A nanobody against a Cellulomonas DivIVA domain-containing protein

Let us begin with one aspartate. It sat on an acidic helix of our target, a DivIVA domain-containing protein from an unclassified Cellulomonas, and the starting nanobody surrounded it with arginine, tyrosine and leucine side chains.

Here is the target: MSRPAAQPISAAELRSTAVPRTRWREGYQTDQVDAAVERCVRAIDARAHGQRPELTADDVLALRFASTKFREGYDQDAVDDLLDRVVAALR

And here is the starting nanobody: QVQLVESGGGLVQPGRSLRLSCAASGYSVSDYRMAWYRQAPGKQRELVASIYSNGATYYADSVKGRFTISRDNGKNTVYLQMNSLKPEDTAVYYCNVRSRNYWGQGTQVTVSS

Here is the predicted structure of the unmutated complex.
Amino acid sequence: MSRPAAQPISAAELRSTAVPRTRWREGYQTDQVDAAVERCVRAIDARAHGQRPELTADDVLALRFASTKFREGYDQDAVDDLLDRVVAALR
Amino acid sequence: QVQLVESGGGLVQPGRSLRLSCAASGYSVSDYRMAWYRQAPGKQRELVASIYSNGATYYADSVKGRFTISRDNGKNTVYLQMNSLKPEDTAVYYCNVRSRNYWGQGTQVTVSS
Repeated sequence: MSRPAAQPISAAELRSTAVPRTRWREGYQTDQVDAAVERCVRAIDARAHGQRPELTADDVLALRFASTKFREGYDQDAVDDLLDRVVAALR
Repeated sequence: QVQLVESGGGLVQPGRSLRLSCAASGYSVSDYRMAWYRQAPGKQRELVASIYSNGATYYADSVKGRFTISRDNGKNTVYLQMNSLKPEDTAVYYCNVRSRNYWGQGTQVTVSS
């Protein structure tokens, strides 16, 4: 069964999304993802209110996060899925 | 260290098929999500298909039923089988591993009479 990735996400849903964590394989550094998600929430809100978003879809595609090793981080597949939904919301 | 090389693009008539390959080195294609994107002239890059570490797949609505993403762990390669090609599928196709922030160079697919 295909995952429902790439469907647009609302700012409210993004704000309330809990990103799974991992320590048994490389994750993304949580502070960096948290900061990016906050920017994404603001960008989606801005677009929804007819304002210029801080981030475009292309900006989100270009986001980079440092990997975590030997410590807890966010699950990389989960973050990637979430950001694809943000990209869809900003197109 | 990580490299992704796309191949298999070309010029084909509508209704024909192509198979794109994304050969990876310095990285195991089974470890993390891999995706195909495409970018048509004057358009933003769009997600086409994804394959996840657990084997789950995703397809954009415009290609669902016509395209199949798969991987061969032994060859460390991800494929995009593109059937029933249409002129609107014309684009440069990129494979991507966001977890390593790597994009391939792209391979051109042109569907034209």

That aspartate was Asp84, and it shared its helix with Gln76, Asp77, Asp80 and Asp81. The binder also reached the target's N-terminal tail and a loop carrying Arg25 and Glu26. Numbering runs sequentially along each chain rather than following an antibody scheme. Every structure and binding change here was computed, and none was measured.

1. The first candidate combined R33H in CDR1 with Y59S in CDR2, which may render the binder less potent than the current lead, our starting design, according to the prediction. The binder's Arg33 had formed salt bridges with the target's Asp81 and Asp84, while its Tyr59 only grazed Ser2. Histidine is shorter and mostly uncharged, a plausible handicap here, but the candidate could not be placed reliably and neither swap was tested alone.

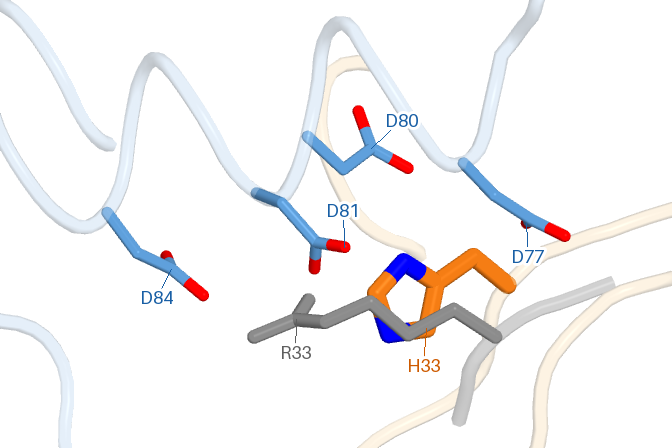
R33H beside the target's Asp77, Asp80, Asp81 and Asp84, with the old side chain gray, the new one orange and target residues blue. Here and below, any dashes link polar atoms that lie close in one sampled model; the text goes by what most predictions agree on, which may be fewer bonds.

2. With S53W and T57Q included in CDR2, the binder was expected to underperform the current lead. Its Ser53 had hydrogen-bonded to the target's Asp77, and its Thr57 had paired backbone to backbone with Arg3. Tryptophan may have been too bulky for the serine's place, although no dependable complex emerged to show it.

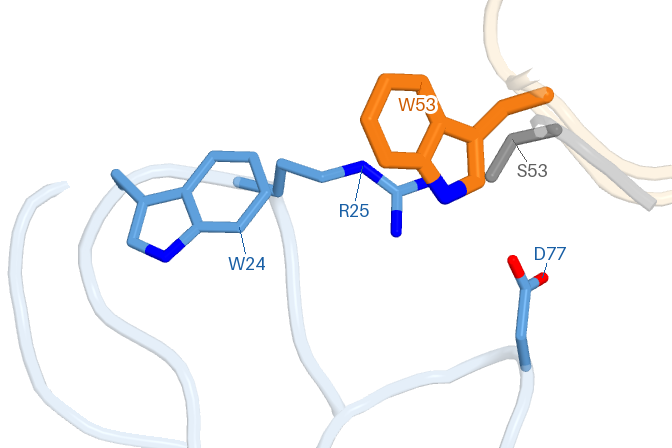
S53W near the target's Trp24, Arg25 and Asp77.

3. Predicted binding after R33P was sharply reduced. Proline lacks both the charge that paired with the target's Asp81 and Asp84 and the backbone NH that could donate a hydrogen bond to Asp77. Either loss might have mattered, and the binding geometry was left uncertain.

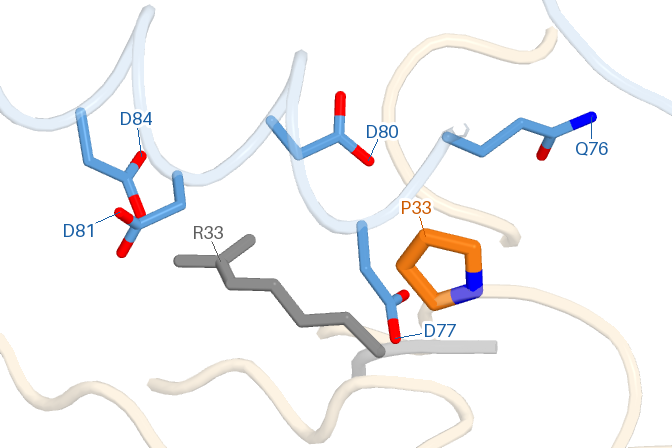
R33P with the target's Asp77, Asp80, Asp81 and Asp84.

4. Against the target, the candidate carrying Y32E, S53N and Y58T performed worse in the model than the current lead. The binder's Tyr32 had rested against the target's Arg25 and Gln76, its Ser53 had bonded to Asp77, and its Tyr58 had covered Ala5 and Ala6. A glutamate near the target's Glu26 could be repelled, but with three swaps and no trustworthy structure, that remained a guess.

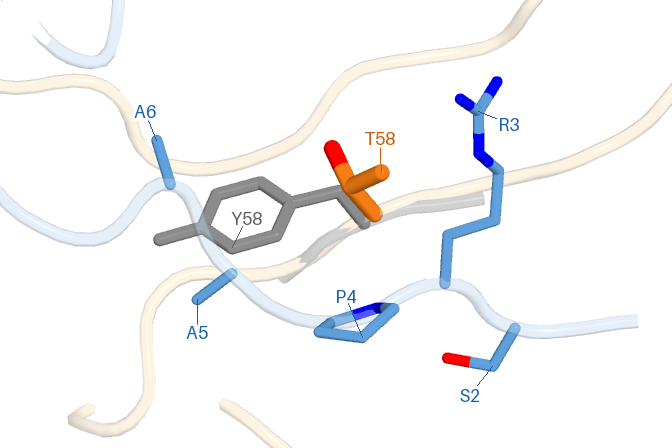
Y58T alongside the target's tail, from Ser2 to Ala6.

5. N54W, in CDR2, was predicted to render the binder less potent. Its Asn54 had only brushed the target's Arg3, and the tryptophan candidate settled into no clear position, so the contacts did not explain the loss.

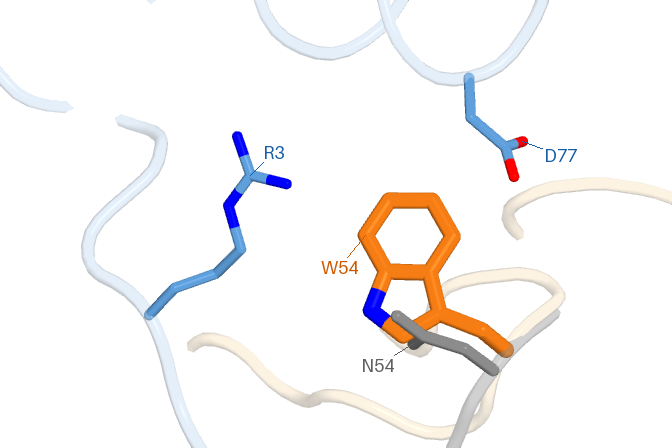
N54W near the target's Arg3 and Asp77.

6. As long as it carried R98Q in CDR3, the binder was expected to trail the current lead. Its Arg98 had formed salt bridges with the target's Asp80 and Asp84, leaned on Leu83, and hydrogen-bonded to the backbone of Val60 and Leu61. The new complex was uncertain, but glutamine presumably lacked the charge and reach for that job.

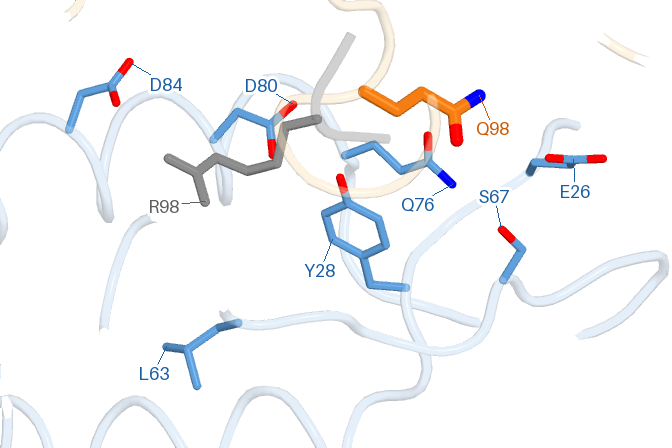
R98Q among target residues including Tyr28, Leu63, Asp80 and Asp84.

7. Computed binding after R98L was also reduced, again without a reliable placement. Leucine might suit the target's Leu83, but its side chain offers nothing to aspartates or backbone carbonyls. With both a polar and a greasy replacement losing ground, the arginine's charged tip looked important.

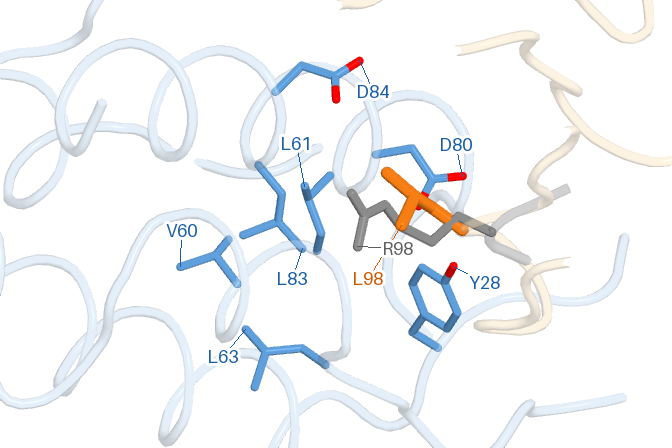
R98L with the target's Val60, Leu61, Asp80, Leu83 and Asp84.

8. The candidate with Y52R and A56E in CDR2 performed far better in the prediction and became the current lead. The binder's Tyr52 had hydrogen-bonded to the target's Asp81, and Arg52 made that a salt bridge, despite lying near the like-charged Arg3. Glu56 had only glancing contact with Arg3, which Ala56 had rested against. Elsewhere, the binder's Glu46 gained a salt bridge to Arg91, and its Tyr32 shifted from Arg25 and Gln76 toward Glu26. More positive charge facing the acidic helix was a likely benefit, though both swaps went forward together.

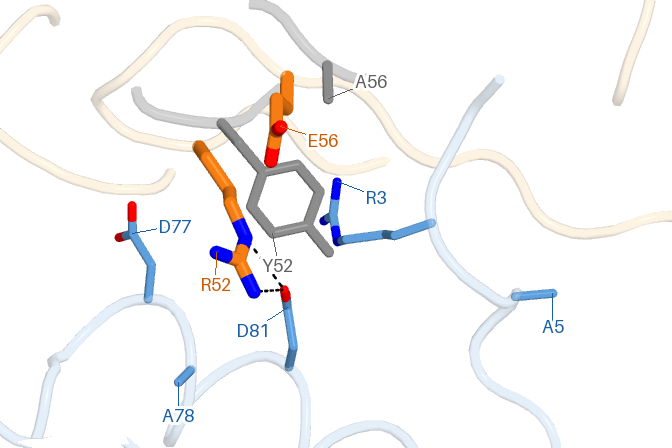
Y52R and A56E near the target's Arg3, Asp77 and Asp81.

9. Y58Q may render the binder more potent, the model suggested, and this candidate took over as the current lead. The binder's Tyr58 had lain along the target's tail from Arg3 to Ala6, bonding to the Ala6 backbone. Gln58 bonded to the Pro4 backbone instead, and the binder's Glu56 settled against Arg3. A slimmer polar side chain may have let the tail fit more comfortably.

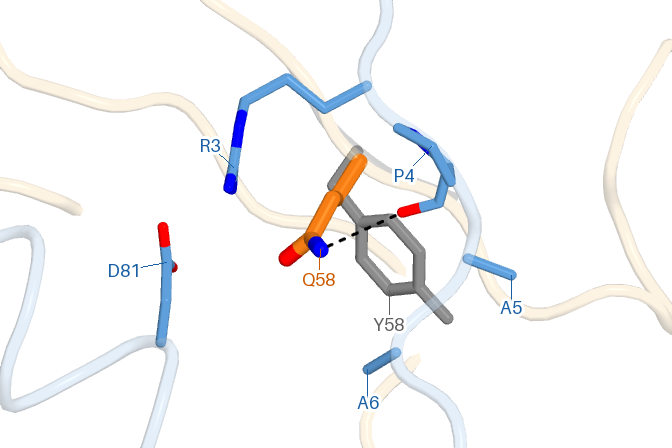
Y58Q beside the target's Arg3, Pro4, Ala5 and Ala6.

10. With Y32L in CDR1 and S50D in CDR2, the binder was expected to fall far short of the current lead. Leucine could not reproduce Tyr32's hydrogen bond to the target's Glu26, and aspartate put negative charge where Ser50 had skimmed the target's Asp81. Both looked unfavorable, but no credible complex was available to separate them.

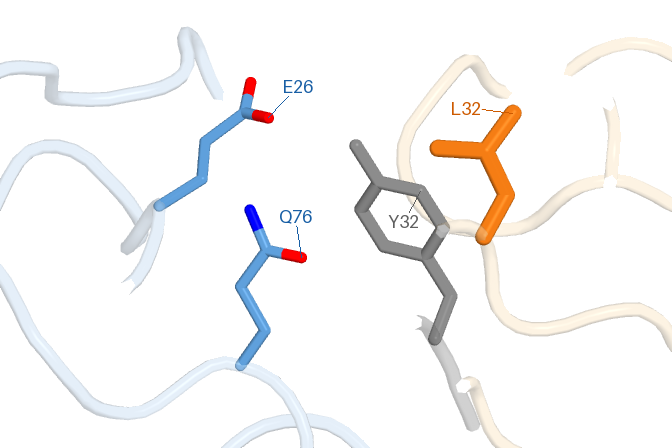
Y32L near the target's Glu26 and Gln76.

11. Modelled binding after R52Q was reduced. The binder's Gln52 still lay against the target's Asp77, but it made only a hydrogen bond to Asp81 and no longer rested on Arg3. Removing the like-charge pairing with Arg3 did not compensate, which suggested that the salt bridge was worth more than that repulsion cost.

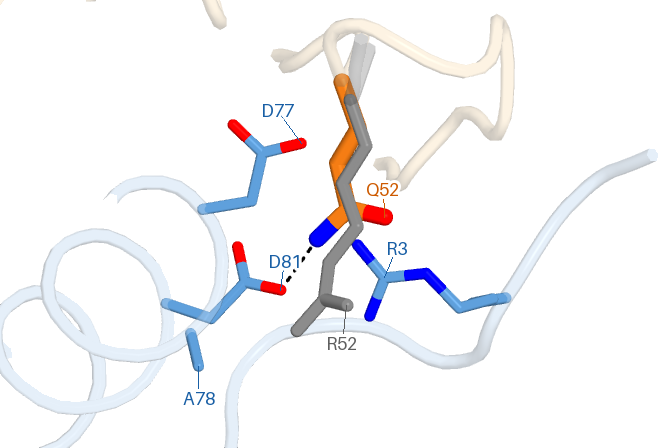
R52Q with the target's Arg3, Asp77, Ala78 and Asp81.

12. Against the target, the R33K candidate was computed to perform far worse than the current lead. The binder's Lys33 kept the salt bridges to Asp81 and Asp84 but lost the arginine's snug fit against Asp77 and Asp81. Nearby, the binder's Arg98 lost its salt bridge to Asp80, and its Tyr37 loosened against Asp84. So charge alone was apparently insufficient, and arginine's broad, flat tip may have helped organize its neighbors.

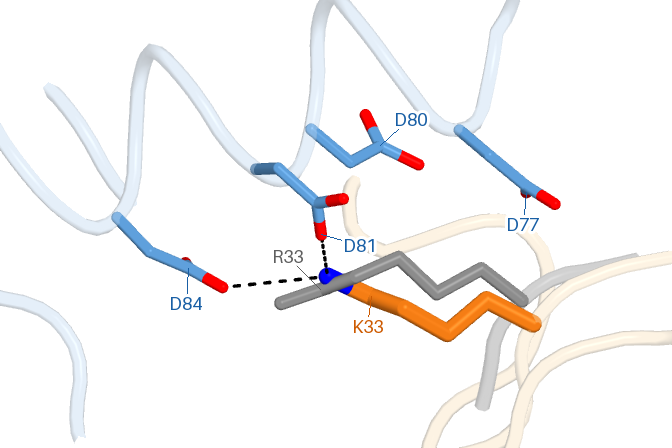
R33K facing the target's Asp77, Asp80, Asp81 and Asp84.

13. Together, R52F, Q58Y and N101D were predicted to render the binder far less potent. Phenylalanine removed the charge that paired with the target's Asp81, tyrosine reversed an earlier favorable swap, and aspartate replaced a CDR3 asparagine resting on the target's Arg64. The first two swaps ran against earlier evidence, but the placement was too uncertain to apportion the loss.

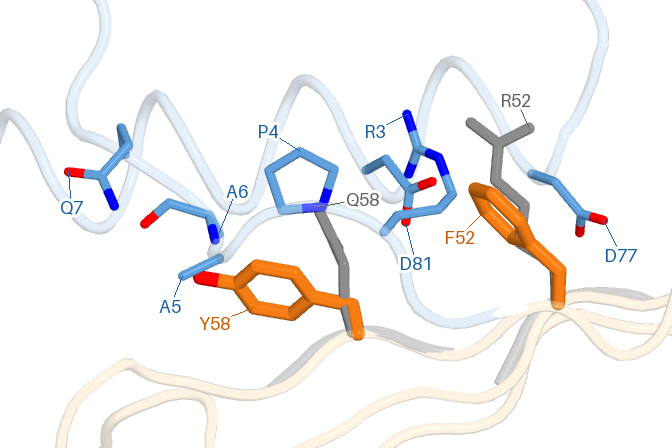
Q58Y and R52F laid onto the earlier design's pose, near the target's Arg3 to Gln7, Asp77 and Asp81.

14. Carrying R33T, R100H and N101A, the binder was expected to underperform the current lead by a wide margin. Its Thr33 scarcely reached the acidic helix, and its His100 traded the arginine's salt bridge with Glu26 for hydrogen bonds to Arg64 and Gln76. Its Ala101 paired with the backbone of the target's Phe65. The whole binder shifted, taking Tyr37 away from Leu61 and Asp84, and the new bonds apparently could not replace what was lost.

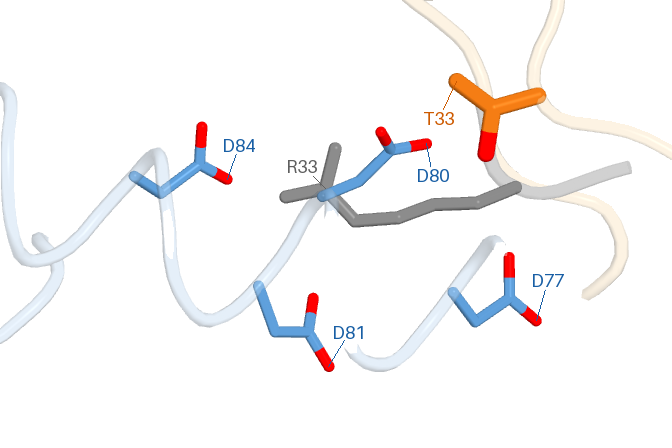
R33T with the target's Asp77, Asp80, Asp81 and Asp84.

15. Predicted binding after N54Q was essentially unchanged, so the swap was not kept. The binder's Asn54 had grazed the target's Asp77, and Gln54 merely grazed both Asp77 and Arg25. This peripheral position seemed to tolerate a similar side chain, although tryptophan had fared poorly.

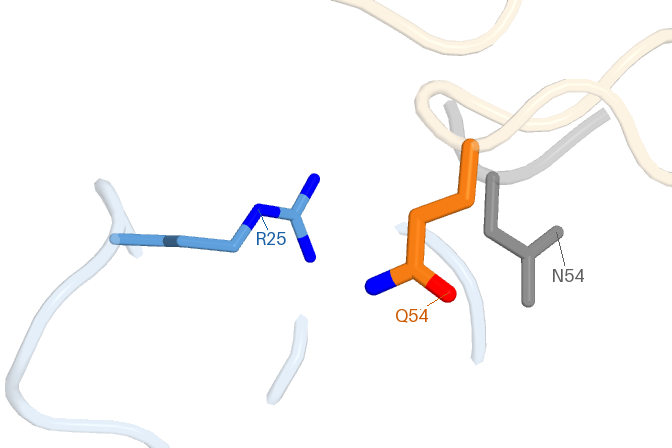
N54Q near the target's Arg25.

16. The candidate with Y32I, S53Q and N54F performed far worse in the model than the current lead. The binder's Ile32 lost the tyrosine's hold on Glu26, and its Phe54 found no lasting partner. Its Ser53 had by now been hydrogen-bonding to the target's Arg25 and Asp77, whereas Gln53 only brushed Arg25. The loss of these polar links probably mattered, though no swap was isolated.

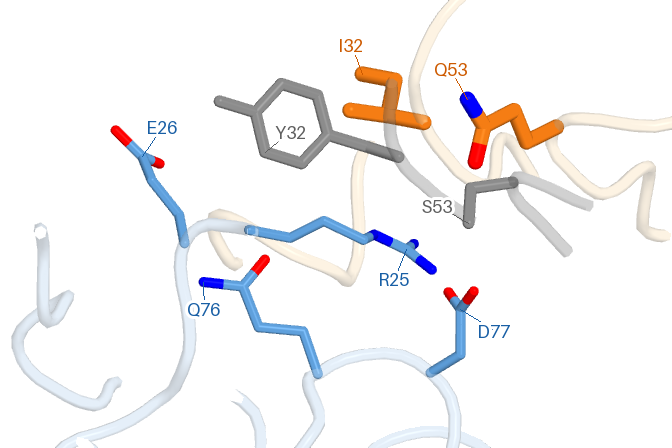
S53Q and Y32I near the target's Arg25, Glu26, Gln76 and Asp77.

17. R33K with S99T may render the binder far less potent, by the model's estimate. Its Lys33 again kept the salt bridges without the arginine's close fit, while its Thr99, in CDR3, contacted the target's Asp80 where Ser99 had met Tyr28. R33K alone had already been costly, so we could say only that threonine did not rescue it.

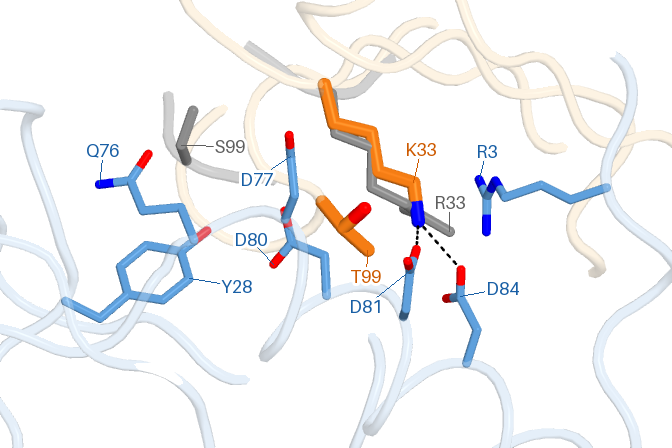
R33K and S99T near the target's Tyr28, Asp80, Asp81 and Asp84.

18. With Y32R, S53T and Y59H included, the binder was predicted to outbind the current lead, and all three swaps were kept. Its Arg32 formed a salt bridge with the target's Glu26, where tyrosine had made a hydrogen bond, and also bonded to Gln76. Its Thr53 preserved the serine's bonds to Arg25 and Asp77 while fitting more closely against both. His59, like Tyr59, hardly met the tail. The contacts pointed toward the first two swaps, but neither was tested alone.

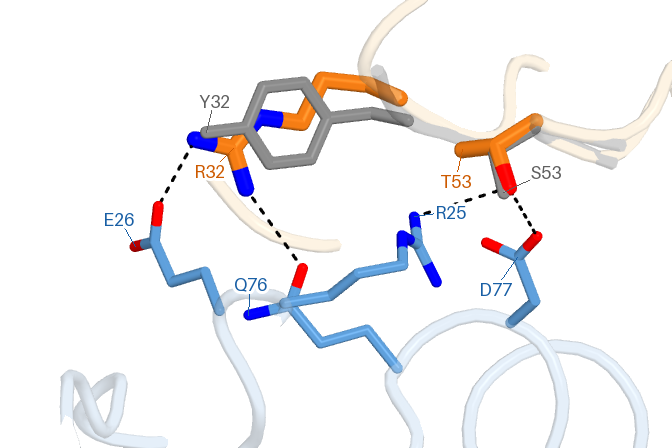
S53T and Y32R with the target's Arg25, Glu26, Gln76 and Asp77.

That candidate was the best overall, carrying Y32R, Y52R, S53T, A56E, Y58Q and Y59H. Its interface was modelled with confidence, and its predicted binding was far better than at the start.

Here is its sequence: QVQLVESGGGLVQPGRSLRLSCAASGYSVSDRRMAWYRQAPGKQRELVASIRTNGETQHADSVKGRFTISRDNGKNTVYLQMNSLKPEDTAVYYCNVRSRNYWGQGTQVTVSS

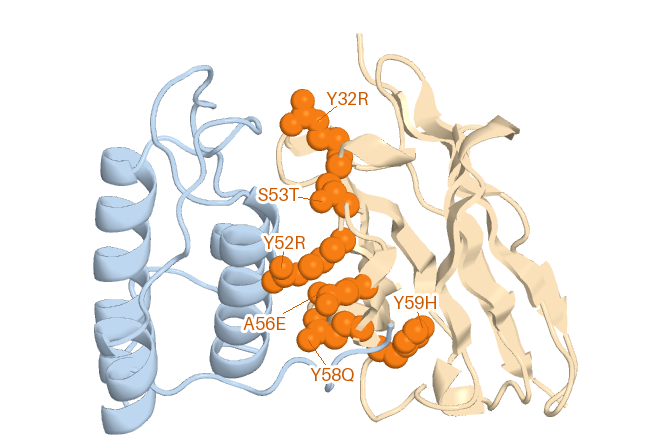
The final complex, with the target pale blue, the binder pale orange and side chains that differ from the start shown as orange spheres.

So what does this target want? The predictions favor arginines facing its acidic helix: binder position 33 for Asp81 and Asp84, position 98 for Asp80 and Asp84, and position 52 for Asp81. The framework supported them, with Tyr37 against the target's Leu61 and Asp84, and Glu46 paired with Arg91.

Around that core, they favor glutamine at binder position 58 along the target's tail. On evidence from combined swaps, they also favor arginine at 32 for Glu26 and a small hydroxyl side chain at 53 for Arg25 and Asp77.

They argue against neutral replacements at binder positions 52 and 98, any of the tested replacements at 33, even lysine, and a large aromatic at 54. Less certainly, they discourage aliphatic or acidic residues at 32, aspartate at 50, and anything larger than threonine at 53.